Mutating a nanobody against a halobacterial flavin-nucleotide-binding protein

Target, a flavin-nucleotide-binding protein from Halobacteria (possibly one domain of it): MDRVEFVYTLGMSEAEVETHLERVETGVLSLASDDDAYAIPVAHHYEDGSLYVRLSTDGSSTKLSYLEETETACLTLYDVDVSGDSWSVVVTGPLRQLSDSEREAFDAAAVNESFLELRVFDEDIEAIDLEIYELEIETIAGRKTGA

Starting binder, a 126-residue nanobody (VHH): QVQLVESGGGLVQAGGSLRLSCAASGLVDIIITAAWFRRAPGKEREFVAAIVSILGRTYYADSVKGRFTISRDHAKNTVSLQMNSLRPEDTAVYYCAAAVEYDLPRMTRVSFYDYWGQGTRVTVSA

Predicted structure:
Amino acid sequence: MDRVEFVYTLGMSEAEVETHLERVETGVLSLASDDDAYAIPVAHHYEDGSLYVRLSTDGSSTKLSYLEETETACLTLYDVDVSGDSWSVVVTGPLRQLSDSEREAFDAAAVNESFLELRVFDEDIEAIDLEIYELEIETIAGRKTGA
Amino acid sequence: QVQLVESGGGLVQAGGSLRLSCAASGLVDIIITAAWFRRAPGKEREFVAAIVSILGRTYYADSVKGRFTISRDHAKNTVSLQMNSLRPEDTAVYYCAAAVEYDLPRMTRVSFYDYWGQGTRVTVSA
Repeated sequence: MDRVEFVYTLGMSEAEVETHLERVETGVLSLASDDDAYAIPVAHHYEDGSLYVRLSTDGSSTKLSYLEETETACLTLYDVDVSGDSWSVVVTGPLRQLSDSEREAFDAAAVNESFLELRVFDEDIEAIDLEIYELEIETIAGRKTGA
Repeated sequence: QVQLVESGGGLVQAGGSLRLSCAASGLVDIIITAAWFRRAPGKEREFVAAIVSILGRTYYADSVKGRFTISRDHAKNTVSLQMNSLRPEDTAVYYCAAAVEYDLPRMTRVSFYDYWGQGTRVTVSA
């Protein structure tokens, strides 16, 4: 039998998963190219079963290369409170850049919605350089520490 | 723990309809994917349908597409399978299954599901 204490996480309720997707505004987007990982903080928006991430294309050839080459991206939302309790929601799927017409419709809705504009680490935010991708959801796993 | 109990099976003539129900109890809120599988005599369990309510998505095996409808009622903690235009080859024991994750590549696999019911028998006579 194992001599190491196990830290067990429990499944998160469907309502909790949806709440986190709807209300947690930033997460970590993981990209991959040829077994190499590249992870960046992003703002995201979840609406009606669809998940979107906002990215600055600041001219970095590394980010652009990973965006083109990633077959399956991963968005991780998580938090740890002061008591040490934690939760995570991990979502995977391919990224698809919105078309110009989709972006225009989304921008109109985003102006009327609380699509939060946050500074994320390592990016300067400029409105004309922001790109929107849909993460086409293929997997969702929610976990939290037990009571 | 989640417990699943199927009901609604029985004998029906070809061309008829039947509605199966799966009552879920226990920690039901953690269920992300609910599904129906079936096992015909002498065969292994095969995927029939799945529902992922958070995404508003349903999935069906090709053999039942257009004839069967899966639904989930969160208020009643039930998962239902409406089966129309039944054929003799639909004869099987039908199992309700549930998983705490959503995984599109794996949702048709028996090993993906964490919880299973005991099954309810459906017999479709010629």

The site on the target combined a strand running from Glu138 to Arg143, a helix bearing Glu14, Val17 and Glu18, and a loop from Gly11 to Ser13, along with Tyr46, Gly49 and Ile137. Every structure and binding effect below was computed, not measured. Numbering is sequential along each chain and follows no antibody scheme. Each candidate was made from the best design so far, called the reference, and compared with it.

1. The first candidate changed tyrosine 102 to leucine in the binder's CDR3. Tyr102 had no assignable partners, because the starting design could not be placed reliably on the target. The mutation was predicted to make the binder more potent at binding, and this became the reference. Leu102 lay against target Glu138, Thr139 and Ile140 and formed a backbone-to-backbone hydrogen bond with Ile140. A smaller aliphatic side chain probably let CDR3 approach closely enough to pair with the strand.

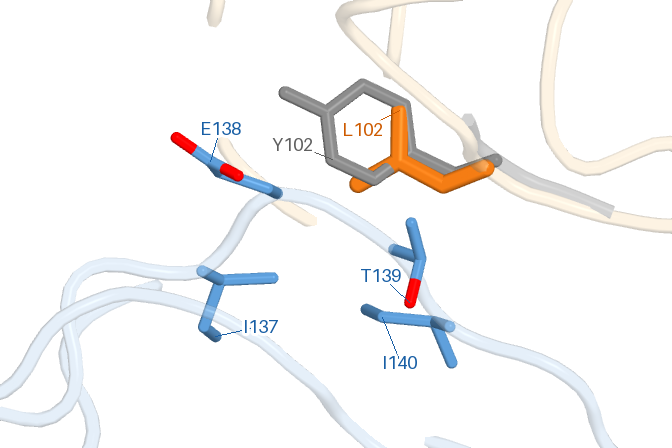
Tyrosine 102 to leucine beside target Ile137 to Ile140, with the old side chain gray, the new one orange and target residues blue. The close-ups each come from a single predicted structure, whose polar contacts are dashed; a bond that most other predictions lack is treated as absent in the text.

2. Isoleucine 31 to valine in CDR1 came with serine 53 to arginine in CDR2. Both original residues only grazed target Glu14. Under these mutations, predicted binding was worse, and the reference stood. No dependable pose emerged, so there was no sign that arginine could exploit the nearby acid, and neither change could be singled out.

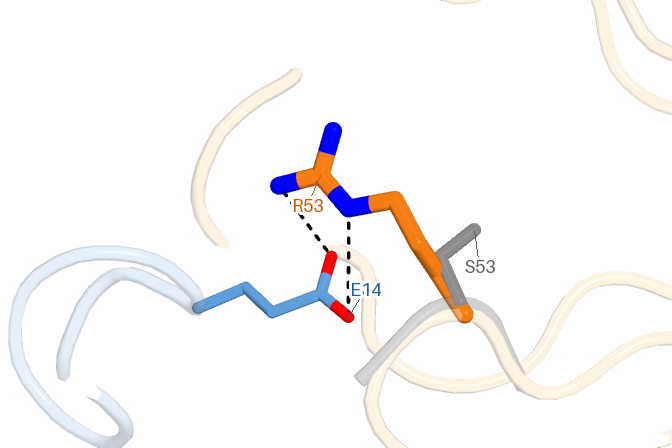
Serine 53 to arginine, shown with target Glu14.

3. This candidate combined aspartate 29 to glutamate in CDR1 with leucine 102 to tyrosine. Asp29 had a main-chain hydrogen bond to target Glu14, while Leu102 held the strand at Ile140. The binder bearing both was modelled as engaging the target less tightly than the reference and was dropped. Its placement was uncertain again. Given the first candidate, the return of tyrosine was the likeliest cause.

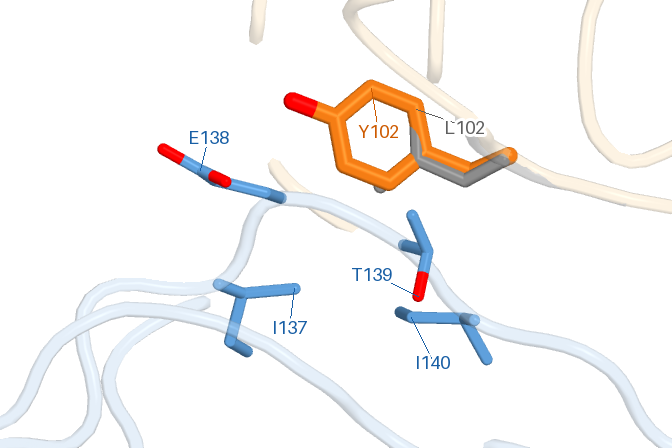
Leucine 102 to tyrosine beside target Ile137 to Ile140.

4. Next came glutamate 101 to tyrosine, at a CDR3 position resting against target Ala141. Once it was made, the binder was expected to grip more loosely than the reference, which stayed. The complex could not be modelled with confidence. Losing the negative charge, adding a bulky ring beside the strand, or both may have been responsible.

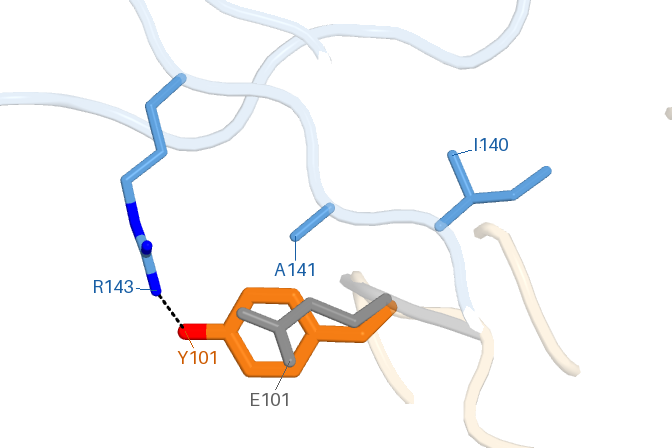
Glutamate 101 to tyrosine near target Ile140, Ala141 and Arg143.

5. Isoleucine 30 to leucine and isoleucine 32 to glycine were made together in CDR1. Ile30 brushed target Gly11 through Glu14, and Ile32 leaned on Glu14. The pair was predicted to leave the binder far less potent at binding and was discarded. No trustworthy contacts could be read. Glycine would remove a packing side chain and loosen the loop, a plausible cost, although its effect was not isolated.

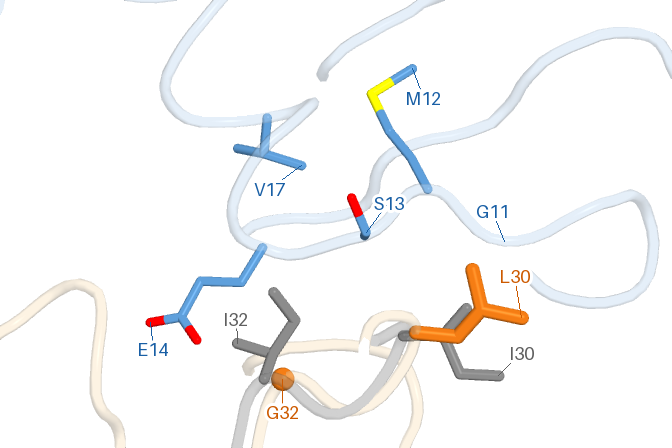
Isoleucine 30 to leucine and isoleucine 32 to glycine, with target Gly11 to Glu14 and Val17.

6. Glutamate 101 to glutamine was paired with aspartate 103 to threonine. These binder acids flanked Leu102, contacting target Ala141 and Thr139 respectively. With both mutations, computed binding was far worse, and the reference was kept. The binder had no well-defined position. One or both carboxylates may have helped to hold CDR3 along the strand.

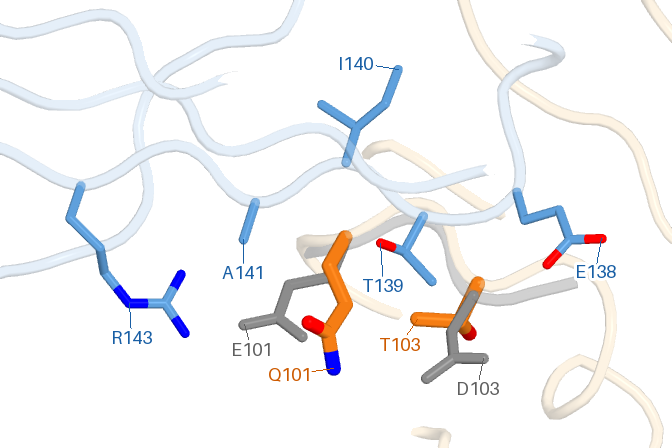
Glutamate 101 to glutamine and aspartate 103 to threonine, overlaid on the reference pose by target Glu138 to Ala141 and Arg143.

7. In CDR2, leucine 55 to alanine accompanied arginine 57 to tryptophan. Leu55 sat against target Gly49 and Ile137, which Arg57 only skimmed. This binder was predicted to engage the target far less tightly than the reference and was set aside. It gave no convincing complex. Trimming the leucine may have cost a hydrophobic contact, or the tryptophan may not have fitted.

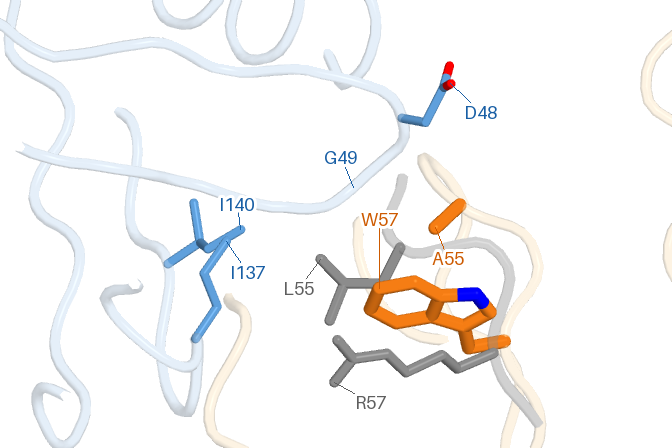
Leucine 55 to alanine and arginine 57 to tryptophan, overlaid on the reference pose near target Gly49 and Ile137.

8. Aspartate 29 to isoleucine was combined with isoleucine 30 to valine. Asp29 shared a backbone hydrogen bond with target Glu14, and Ile30 lightly met Gly11 through Glu14. With these in place, the expected grip was far looser than that of the reference, which remained. The pose was unresolved. A backbone bond needs no particular side chain, so altered loop shape or the lost charge might have mattered.

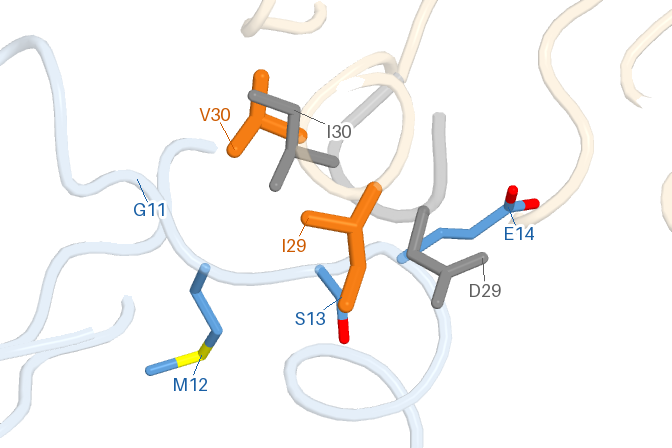
Aspartate 29 to isoleucine and isoleucine 30 to valine beside target Gly11 to Glu14.

9. Isoleucine 30 to phenylalanine came with leucine 102 to asparagine. Ile30 lay at the fringe of the target's Gly11 loop, and Leu102 covered target Glu138 to Ile140. The mutations were computed to render the binder far less potent at binding, and neither was kept. No reliable arrangement was found. Polar asparagine would be a poor substitute for leucine against Ile140, though the phenylalanine could also have contributed.

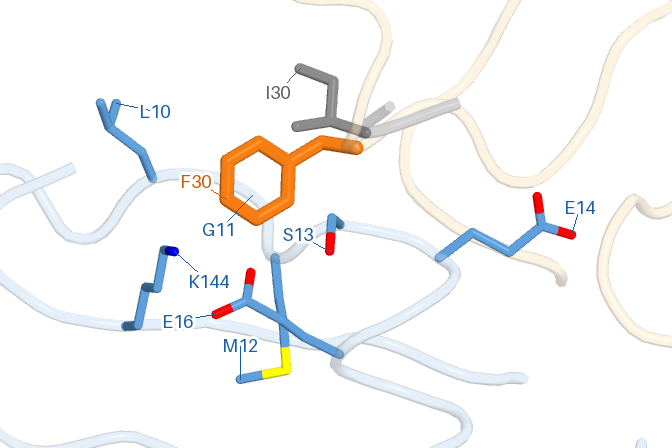
Isoleucine 30 to phenylalanine, overlaid on the reference pose near target Leu10 to Glu14 and Lys144.

10. This candidate carried isoleucine 30 to leucine and leucine 104 to glutamate. Ile30 made glancing contact with target Gly11 through Glu14, while Leu104 lay against target Glu138 and paired with its backbone. Under the two mutations, modelled binding was worse, leaving the reference unchanged. New contacts could not be assigned. Repulsion between the new glutamate and Glu138 was a reasonable suspect, but the change at position 30 was never tested alone.

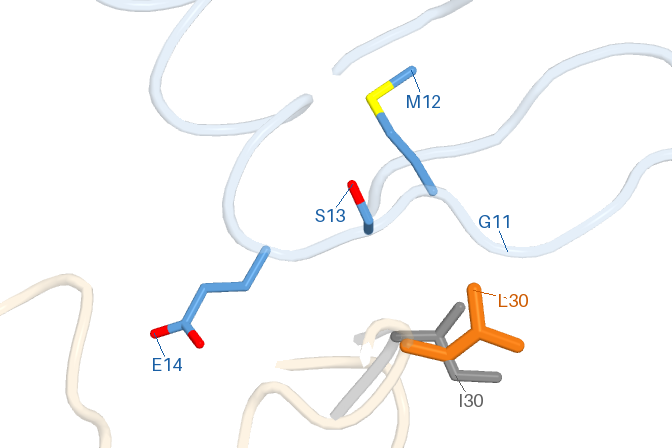
Isoleucine 30 to leucine beside target Gly11 to Glu14.

11. Leucine 102 to lysine was tried alone, replacing the side chain that nestled against target Glu138, Thr139 and Ile140. The binder bearing it was predicted to engage the target far less tightly than the reference and went no further. It lacked a credible pose. Despite the nearby Glu138, this position apparently suited a compact hydrophobic group better than a long, positively charged one.

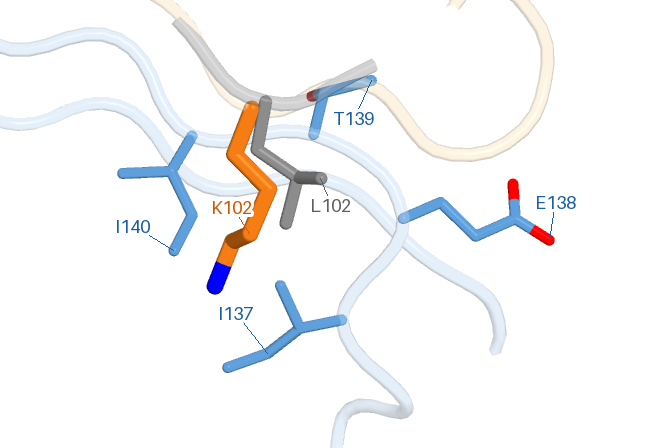
Leucine 102 to lysine, overlaid on the reference pose by target Ile137 to Ile140.

12. Leucine 102 to arginine was joined by leucine 104 to arginine. These leucines made backbone hydrogen bonds and packing contacts with target Ile140 and Glu138 respectively. Once both were replaced, the binder was expected to grip far more loosely, so the reference held. Its location on the target was unclear. The result echoed lysine at 102, which left the separate cost of Arg104 unknown.

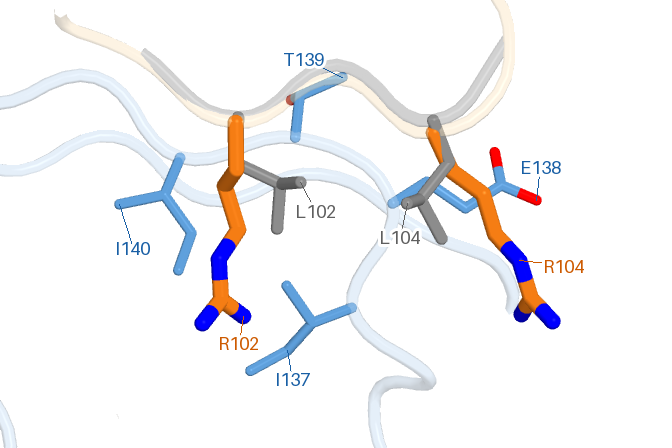
Leucines 102 and 104 to arginine, overlaid on the reference pose by target Ile137 to Ile140.

13. Isoleucine 54 to tyrosine in CDR2 was paired with aspartate 103 to lysine. Ile54 rested on the target helix at Glu14, Val17 and Glu18, with hydrogen bonds from its backbone to Glu14 and Tyr46. Asp103 contacted target Thr139. The pair was predicted to make the binder far less potent at binding and was not retained. No pose could be trusted. Crowding at the helix or charge reversal beside the strand could each explain the loss.

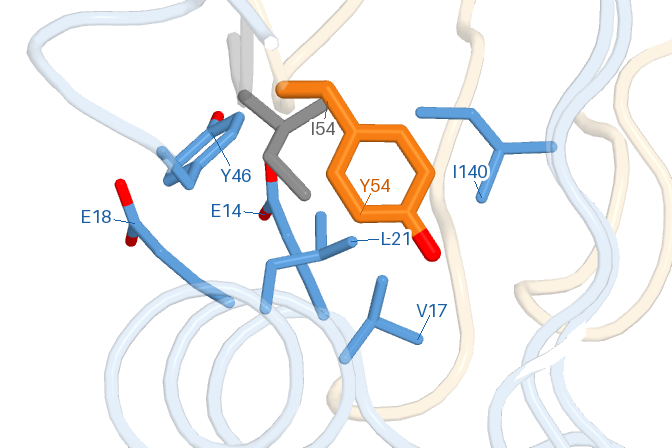
Isoleucine 54 to tyrosine, overlaid on the reference pose near target Glu14, Val17, Glu18 and Tyr46.

14. Valine 100 to isoleucine and glutamate 101 to aspartate were made together. Val100 had no lasting target contact, and Glu101 lay against target Ala141. Under these mutations, predicted binding was better, and the candidate became the reference. Ile100 now reached target Arg143, while Asp101 kept the Ala141 contact and formed a salt bridge with Arg143. The backbone bond between binder Asp29 and target Glu14 was lost. The larger hydrophobe and shorter acid probably suited the arginine's aliphatic stem and charged tip, though their shares could not be separated.

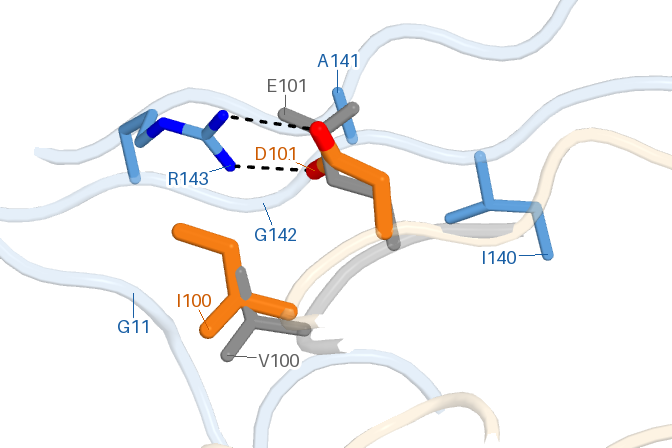
Valine 100 to isoleucine and glutamate 101 to aspartate, with target Gly11 and Ile140 to Arg143.

15. Aspartate 29 to glutamate was combined with methionine 107 to leucine in CDR3. Asp29 by then only brushed target Met12, Ser13 and Glu14, and Met107 had no consistent partner on the target. The resulting binder was modelled as engaging more tightly than the reference and replaced it. Glu29 made the same faint contacts and Leu107 made no persistent ones, so the contacts did not explain the gain.

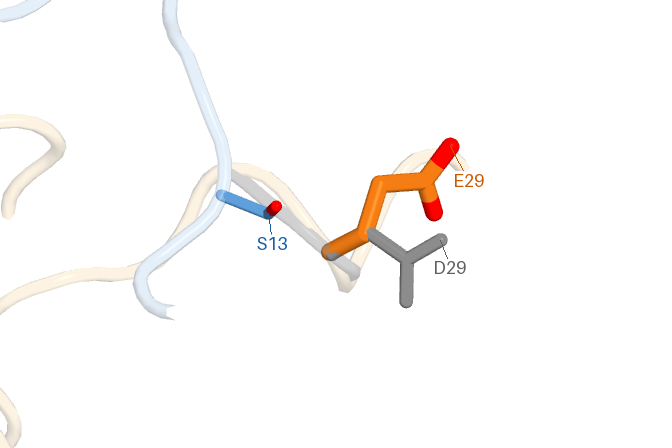
Aspartate 29 to glutamate beside target Ser13.

16. Valine 110 to threonine altered a CDR3 residue with no sustained target contact. After this change, the binder was expected to grip about as tightly as the reference, which kept its valine. Thr110 found no regular partner either. Exchanging a methyl for a hydroxyl of similar size probably mattered little outside the interface.

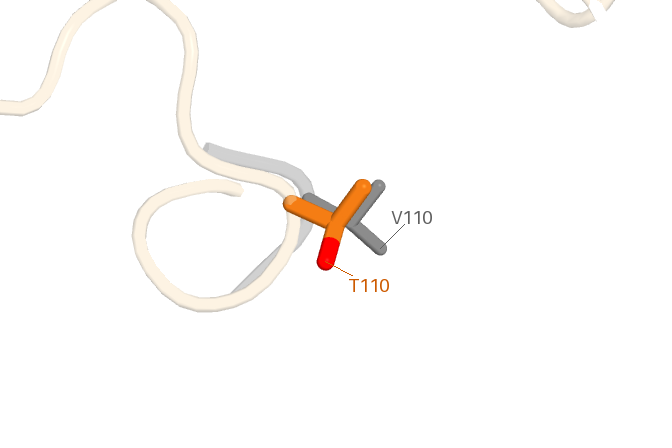
Valine 110 to threonine, with no target residue close enough to draw.

17. Valine 28 to alanine in CDR1 came with proline 105 to histidine in CDR3. Val28 made no stable contact, while Pro105 sat against target Glu138. The mutations were predicted to render the binder more potent at binding, and both were carried forward. His105 kept that contact and added a hydrogen bond to Glu138, which proline cannot donate. Binder Glu29 and Ile30 also settled against target Ser13 and Met12 respectively. The new bond, the closer fit of CDR1, or both may have helped.

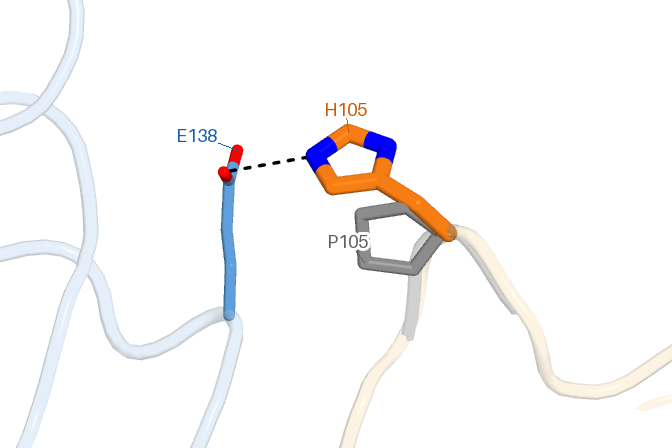
Proline 105 to histidine beside target Glu138.

18. Isoleucine 30 to tyrosine was paired with leucine 102 to glycine. Ile30 lay against target Gly11 and Met12, and Leu102 both contacted target Ile140 and bonded to its backbone. Under these mutations, computed binding was far worse, and the reference stayed. Tyr30 spread across target Leu10, Gly11, Met12 and Lys144, and binder Leu55 gained contact with Ile140. Gly102 kept the backbone bond but lost the packing. This suggested that the leucine side chain mattered more than the added contacts, though tyrosine may have carried its own cost.

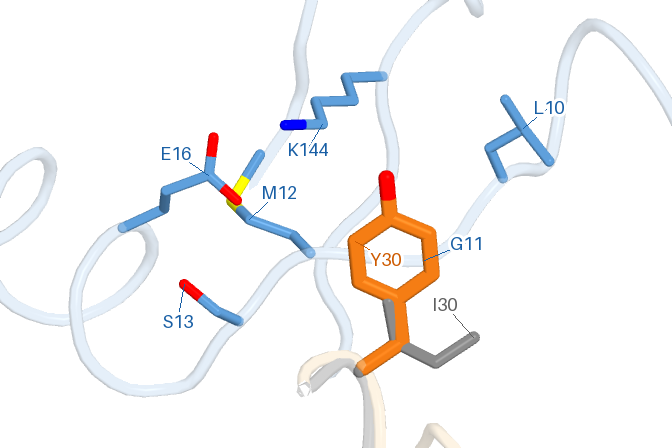
Isoleucine 30 to tyrosine near target Leu10 to Ser13, Glu16 and Lys144.

The best design overall was candidate 17: QVQLVESGGGLVQAGGSLRLSCAASGLAEIIITAAWFRRAPGKEREFVAAIVSILGRTYYADSVKGRFTISRDHAKNTVSLQMNSLRPEDTAVYYCAAAIDLDLHRLTRVSFYDYWGQGTRVTVSA

It differed from the start by Ala28, Glu29, Ile100, Asp101, Leu102, His105 and Leu107. Its predicted binding was far better than the starting design's, and its interface was modelled with confidence.

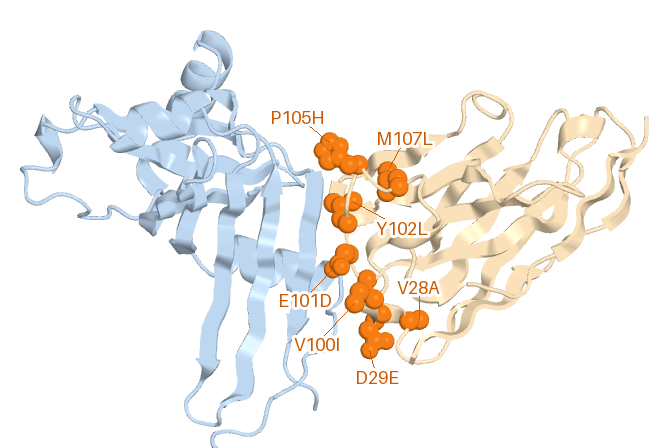
The whole final complex, with the target pale blue, the binder pale orange and side chains that differ from the start as orange spheres.

For this target, the predictions favored a CDR3 running along the strand, with binder positions 102 and 104 bonded to the backbones of target Ile140 and Glu138. The clearest preference was for leucine at 102, which outperformed both tyrosine and lysine in single changes. Evidence from paired mutations supported a hydrophobic isoleucine at 100 and a short acid at 101 facing target Arg143, aspartate at 103 against Thr139, and leucine at 104 with a hydrogen-bonding histidine at 105 beside Glu138.

Elsewhere, the favored design kept aliphatic side chains: Ile30 on the target's Gly11 loop, Ile32 and Ile54 on its helix, and Leu55 on its Ile137. Binder Glu29 met target Ser13. Framework residues Arg72 and His74 engaged target Glu14 through a salt bridge and a hydrogen bond respectively, though neither was varied.

The predictions disfavored an aromatic or positively charged residue at binder position 102 and tyrosine at 101. With less certainty, because the changes came in pairs, they also argued against asparagine or glycine at 102, either charge at 104, removing the acids at 101 and 103, trimming 32 or 55, and placing aromatic rings at 30 or 54.